# Fitting a minibinder to the RNA polymerase omega subunit

The binder covered a surface of the target where a patch of nonpolar side chains lay beside lysines and arginines, with polar loops nearby. The target was the omega subunit of DNA-directed RNA polymerase from a Clostridiales bacterium, and the 75-residue minibinder met it with its second and third helices. All structures and binding outcomes described here were computed, not measured.

Target sequence: MIIEPTTSQLMDKVPDKFELILTVAKRARELRGGKDRLTIFEHPNNLTVAAEEVKEGLVKPAYKKNIISY

Starting binder sequence: SGESLASLASQIAQLKSQLEELKEKAEESRQEAIEEVLEFAEEAEEPAKKGASSEEAVRNSVKSLRFRVNILKSS

Here is the predicted structure of the unmutated complex.
């Protein structure tokens, strides 16, 4: 069953609403640029696909710009 | 409303107006998130106004944008 993410489900994963919105938007742009989906969920709108990936824990927020993963 | 694409484009314009208001009130550190949503709204609006998108694609964009705007407006 395909279930679109709810606000509550997304906020459970990323409690800061601004960081959540930014994380989803940046991922949606990666999908538009040709990056492979991380979820089997299919939807024509990349914002919706990206939100599902965040809900599933497959995409995580970047920390502030001064924090770099090596 | 009348035209499906025209009506959907108008709804995107209304959401853009709400996003611009939210951006004006937001701290500078939070404006990037709102700007990203605005950019998606502009990308959906322009083809819809020209009839270059399907009604279904534009409708999905409106739903997704409205959802994001509602998150940004929540406490």
């Amino acid at each position: 069953m395909i279930i679109e993410p709810t606000t509550s489900q997304l906020m459970d994963k990323v409690p800061d609403k601004f960081e959540l919105i930014l994380t989803v938007a940046k991922r949606a742009r990666e999908l538009r640029g040709g990056k492979d989906r991380l979820t089997i969920f299919e939807h024509p709108n990349n914002l919706t696909v990206a939100a599902e990936e965040v809900k599933e824990g497959l995409v995580k927020p970047a920390y502030k710009k001064n924090i770099i993963s090596y | 409303s009348g035209e499906s694409l025209a009506s959907l484009a108008s709804q995107i314009a209304q959401l853009k107006s709400q996003l611009e208001e939210l951006k004006e009130k937001a701290e500078e550190s939070r404006q990037e998130a709102i700007e990203e949503v605005l950019e998606f709204a502009e990308e959906a609006e322009e083809p819809a106004k020209k009839g270059a998108s399907s009604e279904e694609a534009v409708r999905n964009s409106v739903k997704s944008l409205r959802f994001r705007v509602n998150i940004l407006k929540s406490s």

Each round made two mutations in the current lead, the best binder so far, and was judged against it.

## Round 1

Methionine in place of Leu65 and isoleucine in place of Leu72 drew a verdict of a large predicted loss. No reliable bound structure emerged. Leu65 had made no lasting target contact, whereas Leu72 had rested on the target's Phe18 and Ile21 and hydrogen-bonded through its backbone to Lys17. Isoleucine branches closer to the backbone and may have fitted less well.

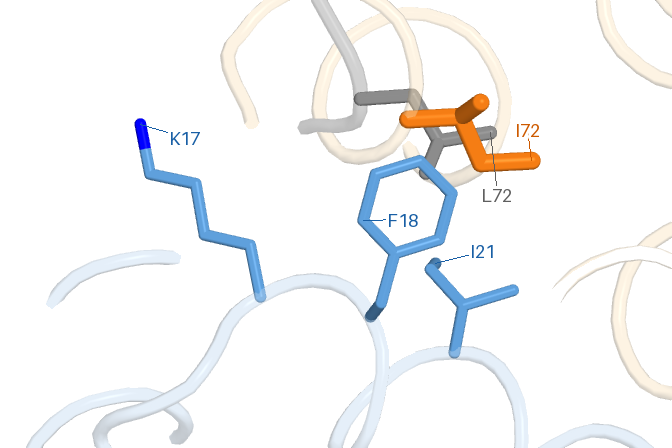
Isoleucine (orange) in place of Leu72 (gray), with the target's Lys17, Phe18 and Ile21 (blue). Dashes in these pictures mark polar contacts in a single prediction; the text goes by what most predictions agree on, which may be fewer bonds.

## Round 2

The variant with tryptophan in place of Phe40 and glutamate in place of Leu72 showed greatly reduced predicted binding. Its placement was uncertain. Phe40 had lain against the target's Ala25, Ala28, Arg29 and Leu47. A larger ring might have crowded that site, and a charge at position 72 probably suited its nonpolar neighbors poorly.

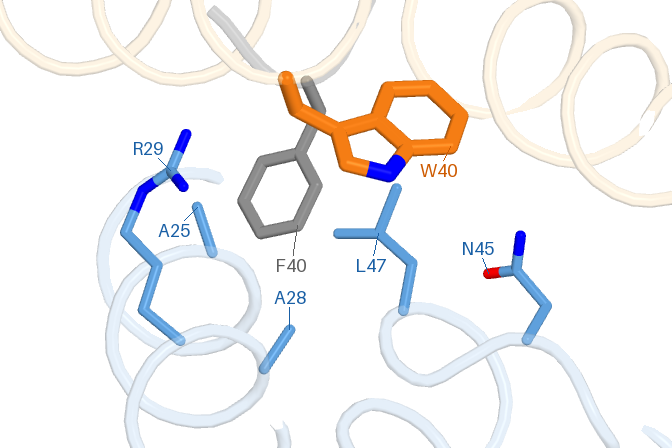
Tryptophan in place of Phe40, overlaid on the earlier complex near the target's Ala25, Ala28, Arg29 and Leu47.

## Round 3

When arginine in place of Lys63 and isoleucine in place of Leu65 were introduced, the modelled complex was tighter. Neither original residue had held a steady target contact, nor did Ile65. Arg63 grazed the target's Ile2 and Glu4, suggesting some charge attraction to the glutamate, but such light contact explained little. This variant became the current lead.

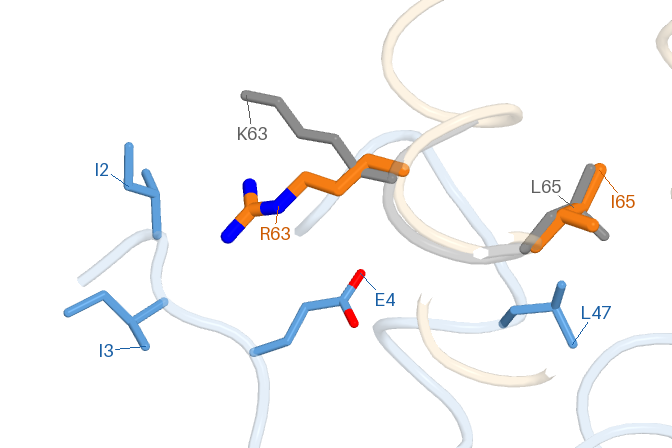
Arginine in place of Lys63 and isoleucine in place of Leu65, with the target's Ile2, Glu4 and Leu47.

## Round 4

For predicted binding, aspartate in place of Glu43 with asparagine in place of Ser64 was very harmful. The binder found no dependable position. Glu43 had formed salt bridges with the target's Arg29 and Arg32, which the shorter aspartate may have struggled to reach. Asparagine also added bulk where Ser64 had brushed the target's Glu4, Asn45, Leu47 and Thr48.

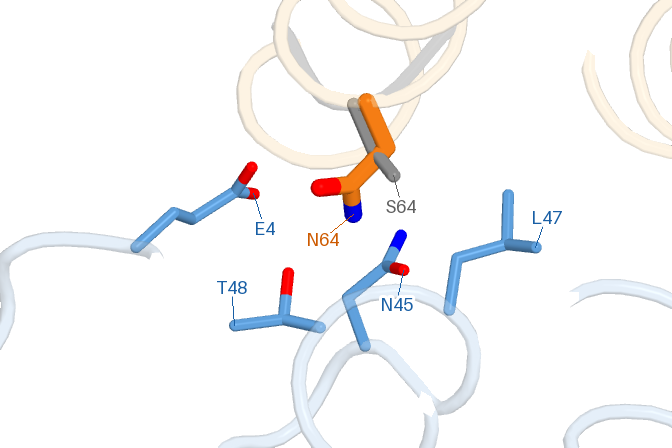
Asparagine in place of Ser64, superimposed on the earlier complex beside the target's Glu4, Asn45, Leu47 and Thr48.

## Round 5

The form with phenylalanine in place of Leu72 and tyrosine in place of Lys73 was predicted to grip the target far less tightly. No trustworthy complex resulted. Lys73 had only skimmed the target's Lys17, so a rigid ring disturbing Leu72's fit against the target's Phe18 and Ile21 seemed the likelier cause.

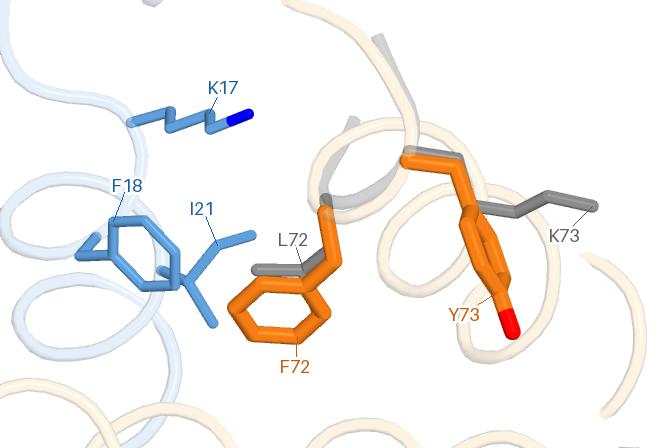
Phenylalanine in place of Leu72 and tyrosine in place of Lys73, with the target's Lys17, Phe18 and Ile21.

## Round 6

With phenylalanine in place of both Glu32 and Leu72, the computed verdict was a large loss. The binding arrangement was again unresolved. Glu32 had touched the target's Leu22 and formed a salt bridge with Lys26, which phenylalanine could not do. The accompanying change at position 72 left the cost of that uncertain.

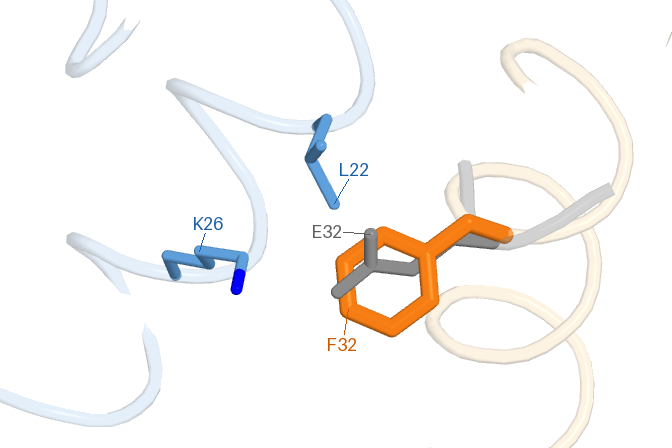
Phenylalanine in place of Glu32, laid over the earlier complex near the target's Leu22 and Lys26.

## Round 7

The variant with glutamine in place of Arg30 and leucine in place of Arg68 showed improved predicted binding. Gln30 kept its predecessor's contact with the target's Phe18. Leu68 gave up a salt bridge to the target's Glu4 and a hydrogen bond to the Leu47 backbone, but nestled against Ile21 and Leu47, which plausibly suited a nonpolar partner. The binder's Ile34, Phe67 and Ile71 also gained contacts with the target's Phe18, Thr6 and Leu20, respectively. Both mutations entered the current lead.

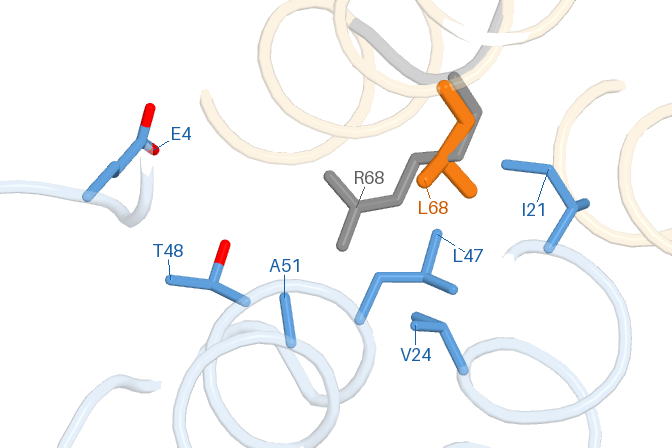
Leucine in place of Arg68, with the target's Glu4, Ile21, Val24 and Leu47.

## Round 8

When glutamate in place of Ile34 and glycine in place of Glu43 were introduced, the modelled complex was much weaker. Position 34 lost its hold on the target's Phe18, and glycine could not replace the salt bridges to Arg29 and Arg32. Glycine also tends to loosen helices, perhaps explaining why the binder's Phe40 lost much of its packing.

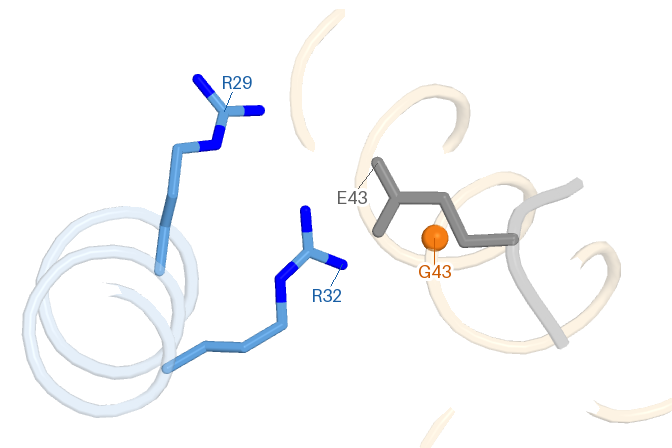
Glycine in place of Glu43, with the target's Arg29 and Arg32.

## Round 9

For predicted binding, tyrosine in place of Phe40 with methionine in place of Ser64 was essentially inconsequential. Tyr40 retained the target's Ala28 and Leu47 but no longer lay against Ala25 or Arg29. Met64 exchanged a hydrogen bond to the target's Asn45 for contact with Thr48. These changes may have balanced, and the current lead stood.

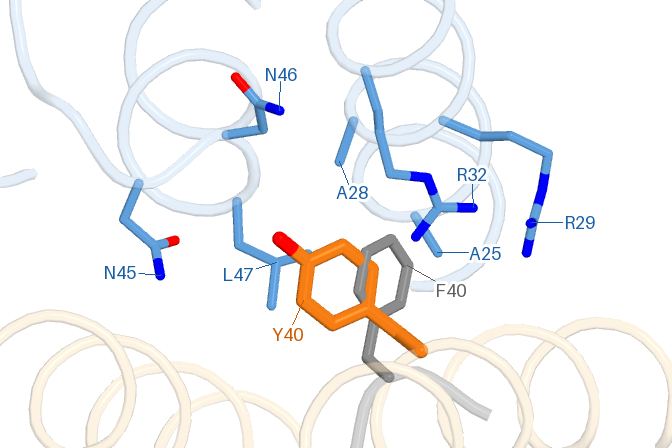
Tyrosine in place of Phe40, with the target's Ala25, Ala28, Arg29 and Leu47.

## Round 10

The form with tryptophan in place of Gln30 and serine in place of Asn60 was predicted to grip the target less tightly. Tryptophan met the target's Phe18, just as glutamine had. Asn60 had leaned on the target's His43, whereas the shorter serine only grazed His43 and Asn45, possibly weakening the hold on that loop.

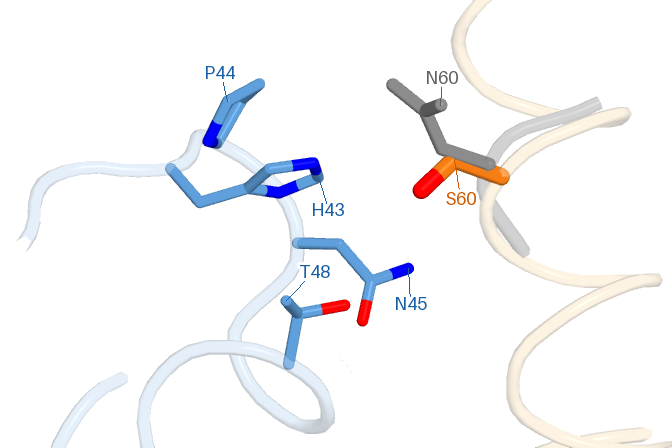
Serine in place of Asn60, with the target's His43, Pro44 and Asn45.

## Round 11

Tyrosine in place of Ala33 and tryptophan in place of Glu36 brought a large predicted loss. Ala33 had sat among the target's Phe18, Ile21 and Leu22, and tyrosine lost Ile21. Trp36 spread over more of the target but forfeited the salt bridge to Arg29. The binder's Glu32 and Ile34 also lost contacts, suggesting that the bulky rings pushed the helix out of position.

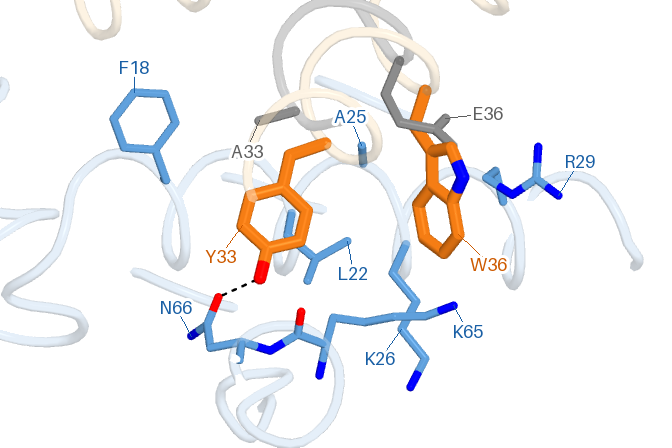
Tyrosine in place of Ala33 and tryptophan in place of Glu36, with the target's Phe18, Leu22, Ala25, Lys26 and Arg29.

## Round 12

The variant with aspartate in place of Glu32 and lysine in place of Ile65 showed sharply reduced predicted binding. It had no convincing placement. Aspartate kept the charge but may have fallen short of the target's Lys26 and Leu22. Ile65 had scarcely met the target's Leu47, so lysine might instead have disturbed the binder's own packing.

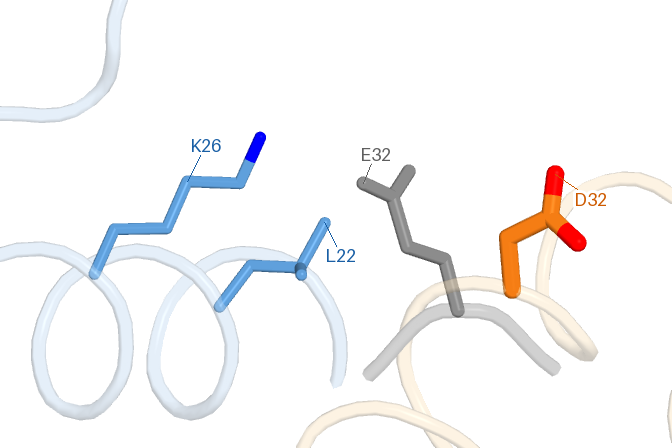
Aspartate in place of Glu32, overlaid on the earlier complex beside the target's Leu22 and Lys26.

## Round 13

When leucine in place of Val37 and glutamine in place of Phe40 were introduced, the modelled complex was tighter. The longer leucine settled against the target's Ile21, which valine had only brushed. Gln40 traded the ring's broad packing for a hydrogen bond to the backbone of the target's Ala25. The binder's Leu68 and Leu72 gained packing against the target's Val24 and Lys17, respectively, suggesting a closer overall fit. This pair was carried into the current lead.

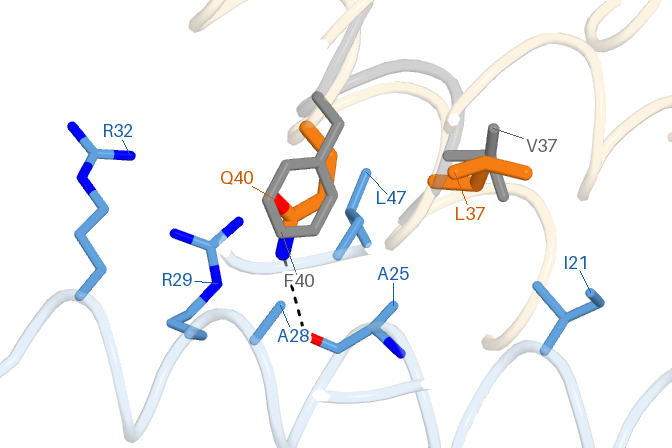
Glutamine in place of Phe40 and leucine in place of Val37, with the target's Ile21, Ala25, Ala28 and Leu47.

## Round 14

For predicted binding, tyrosine in place of Gln40 with asparagine in place of Ser61 made little difference. Tyrosine gave up the hydrogen bond to the target's Ala25 but rested on Ala28 and Leu47, perhaps a fair exchange. Asn61 preserved serine's hydrogen bond to the target's Asn45. The current lead was retained.

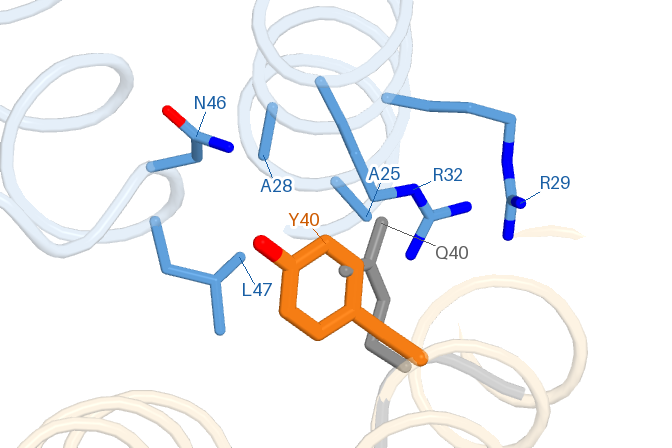
Tyrosine in place of Gln40, with the target's Ala25, Ala28 and Leu47.

## Round 15

The form with valine in place of Ile34 and tyrosine in place of Gln40 was predicted to grip the target less tightly. Tyrosine made the same exchange as before, and valine still touched the target's Phe18, but the binder's Leu68 lost the target's Val24. Since tyrosine had just been tolerated, the smaller valine was a plausible cause.

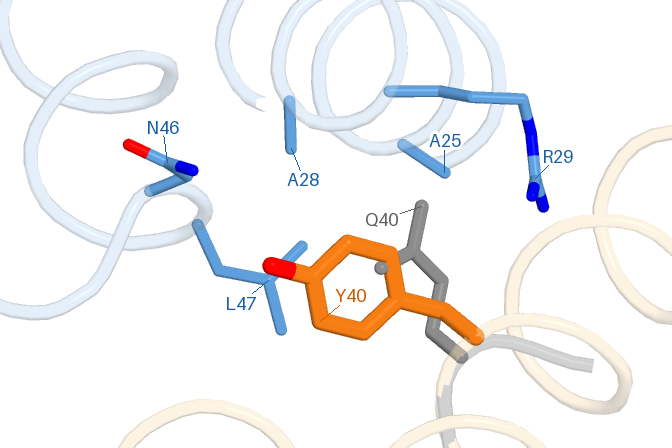
Tyrosine in place of Gln40, beside the target's Ala25, Ala28, Arg29 and Leu47.

## Round 16

For tyrosine in place of Gln40 with glycine in place of Ser64, the computed verdict was a loss. Here tyrosine packed more widely and hydrogen-bonded to the target's Arg32. However, glycine lost serine's hydrogen bond to the target's Asn45 and its packing on Leu47. The binder's Asn60, Ser61 and Phe67 each lost a contact too, so a loosened third helix may have outweighed the additions.

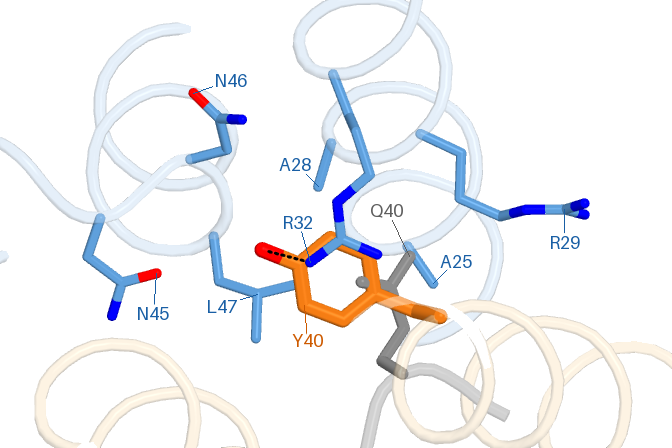
Tyrosine in place of Gln40, with the target's Ala28, Arg29, Arg32 and Leu47.

## Round 17

The variant with tyrosine in place of Glu39 and arginine in place of Leu72 showed greatly reduced predicted binding. Tyr39 touched the target's Arg32 but lacked glutamate's salt bridge to Arg29. Arg72 still met the target's Phe18 and Ile21 but lost Lys17, possibly through charge repulsion. The binder's Glu32 also lost its salt bridge to the target's Lys26.

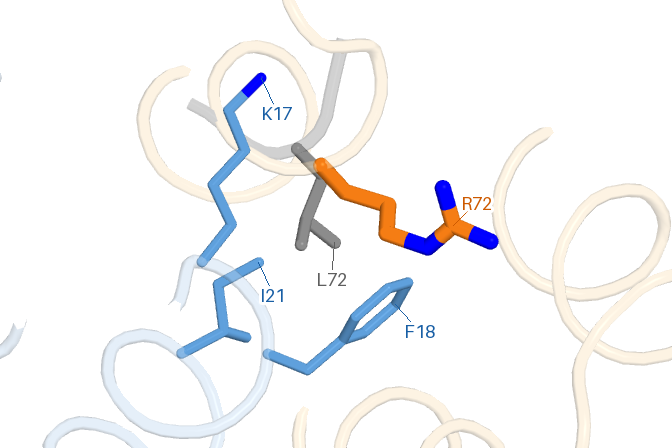
Arginine in place of Leu72, with the target's Lys17, Phe18 and Ile21.

## The final design

The best design came from round 13 and carried Gln30, Leu37, Gln40, Arg63, Ile65 and Leu68. Its predicted binding was far better than that of the starting binder, and its interface was modelled with confidence.

Final binder sequence: SGESLASLASQIAQLKSQLEELKEKAEESQQEAIEELLEQAEEAEEPAKKGASSEEAVRNSVRSIRFLVNILKSS

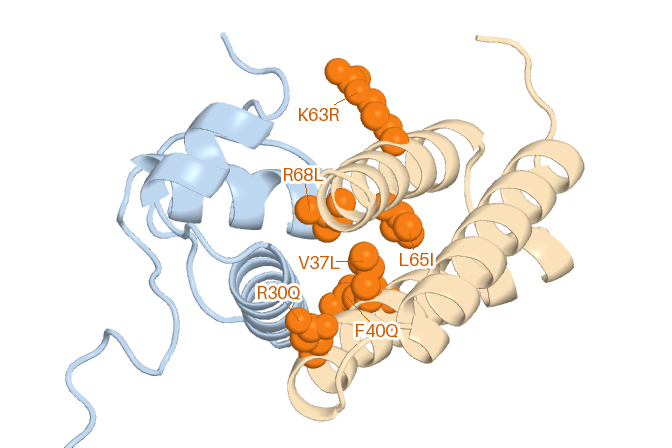
The final complex, with the target pale blue, the binder pale orange and side chains differing from the start as orange spheres.

## What the predictions favored

Because mutations came in pairs, preferences at single positions remained inferences. The predictions favored a nonpolar center, with the binder's small Ala33 and aliphatic Ile34, Leu37, Leu68, Ile71 and Leu72 covering the target's surface around Phe18 and Ile21. The binder's Phe67 lay alongside, on the target's Thr6, Thr7 and Leu10.

They also favored glutamates at binder positions 32, 36, 39 and 43, facing the target's Lys26, Arg29 and Arg32, and Arg63 opposite the target's Glu4. The binder's small polar Asn60, Ser61 and Ser64 held the target's loop around His43 and Asn45. Binder position 40 was more permissive, accommodating glutamine, phenylalanine or tyrosine.

The changes to avoid, on these predictions, were shortening or removing those glutamates, crowding position 33, introducing glycine into the contacting helices and replacing Leu72, since every variant that did any of these fared worse.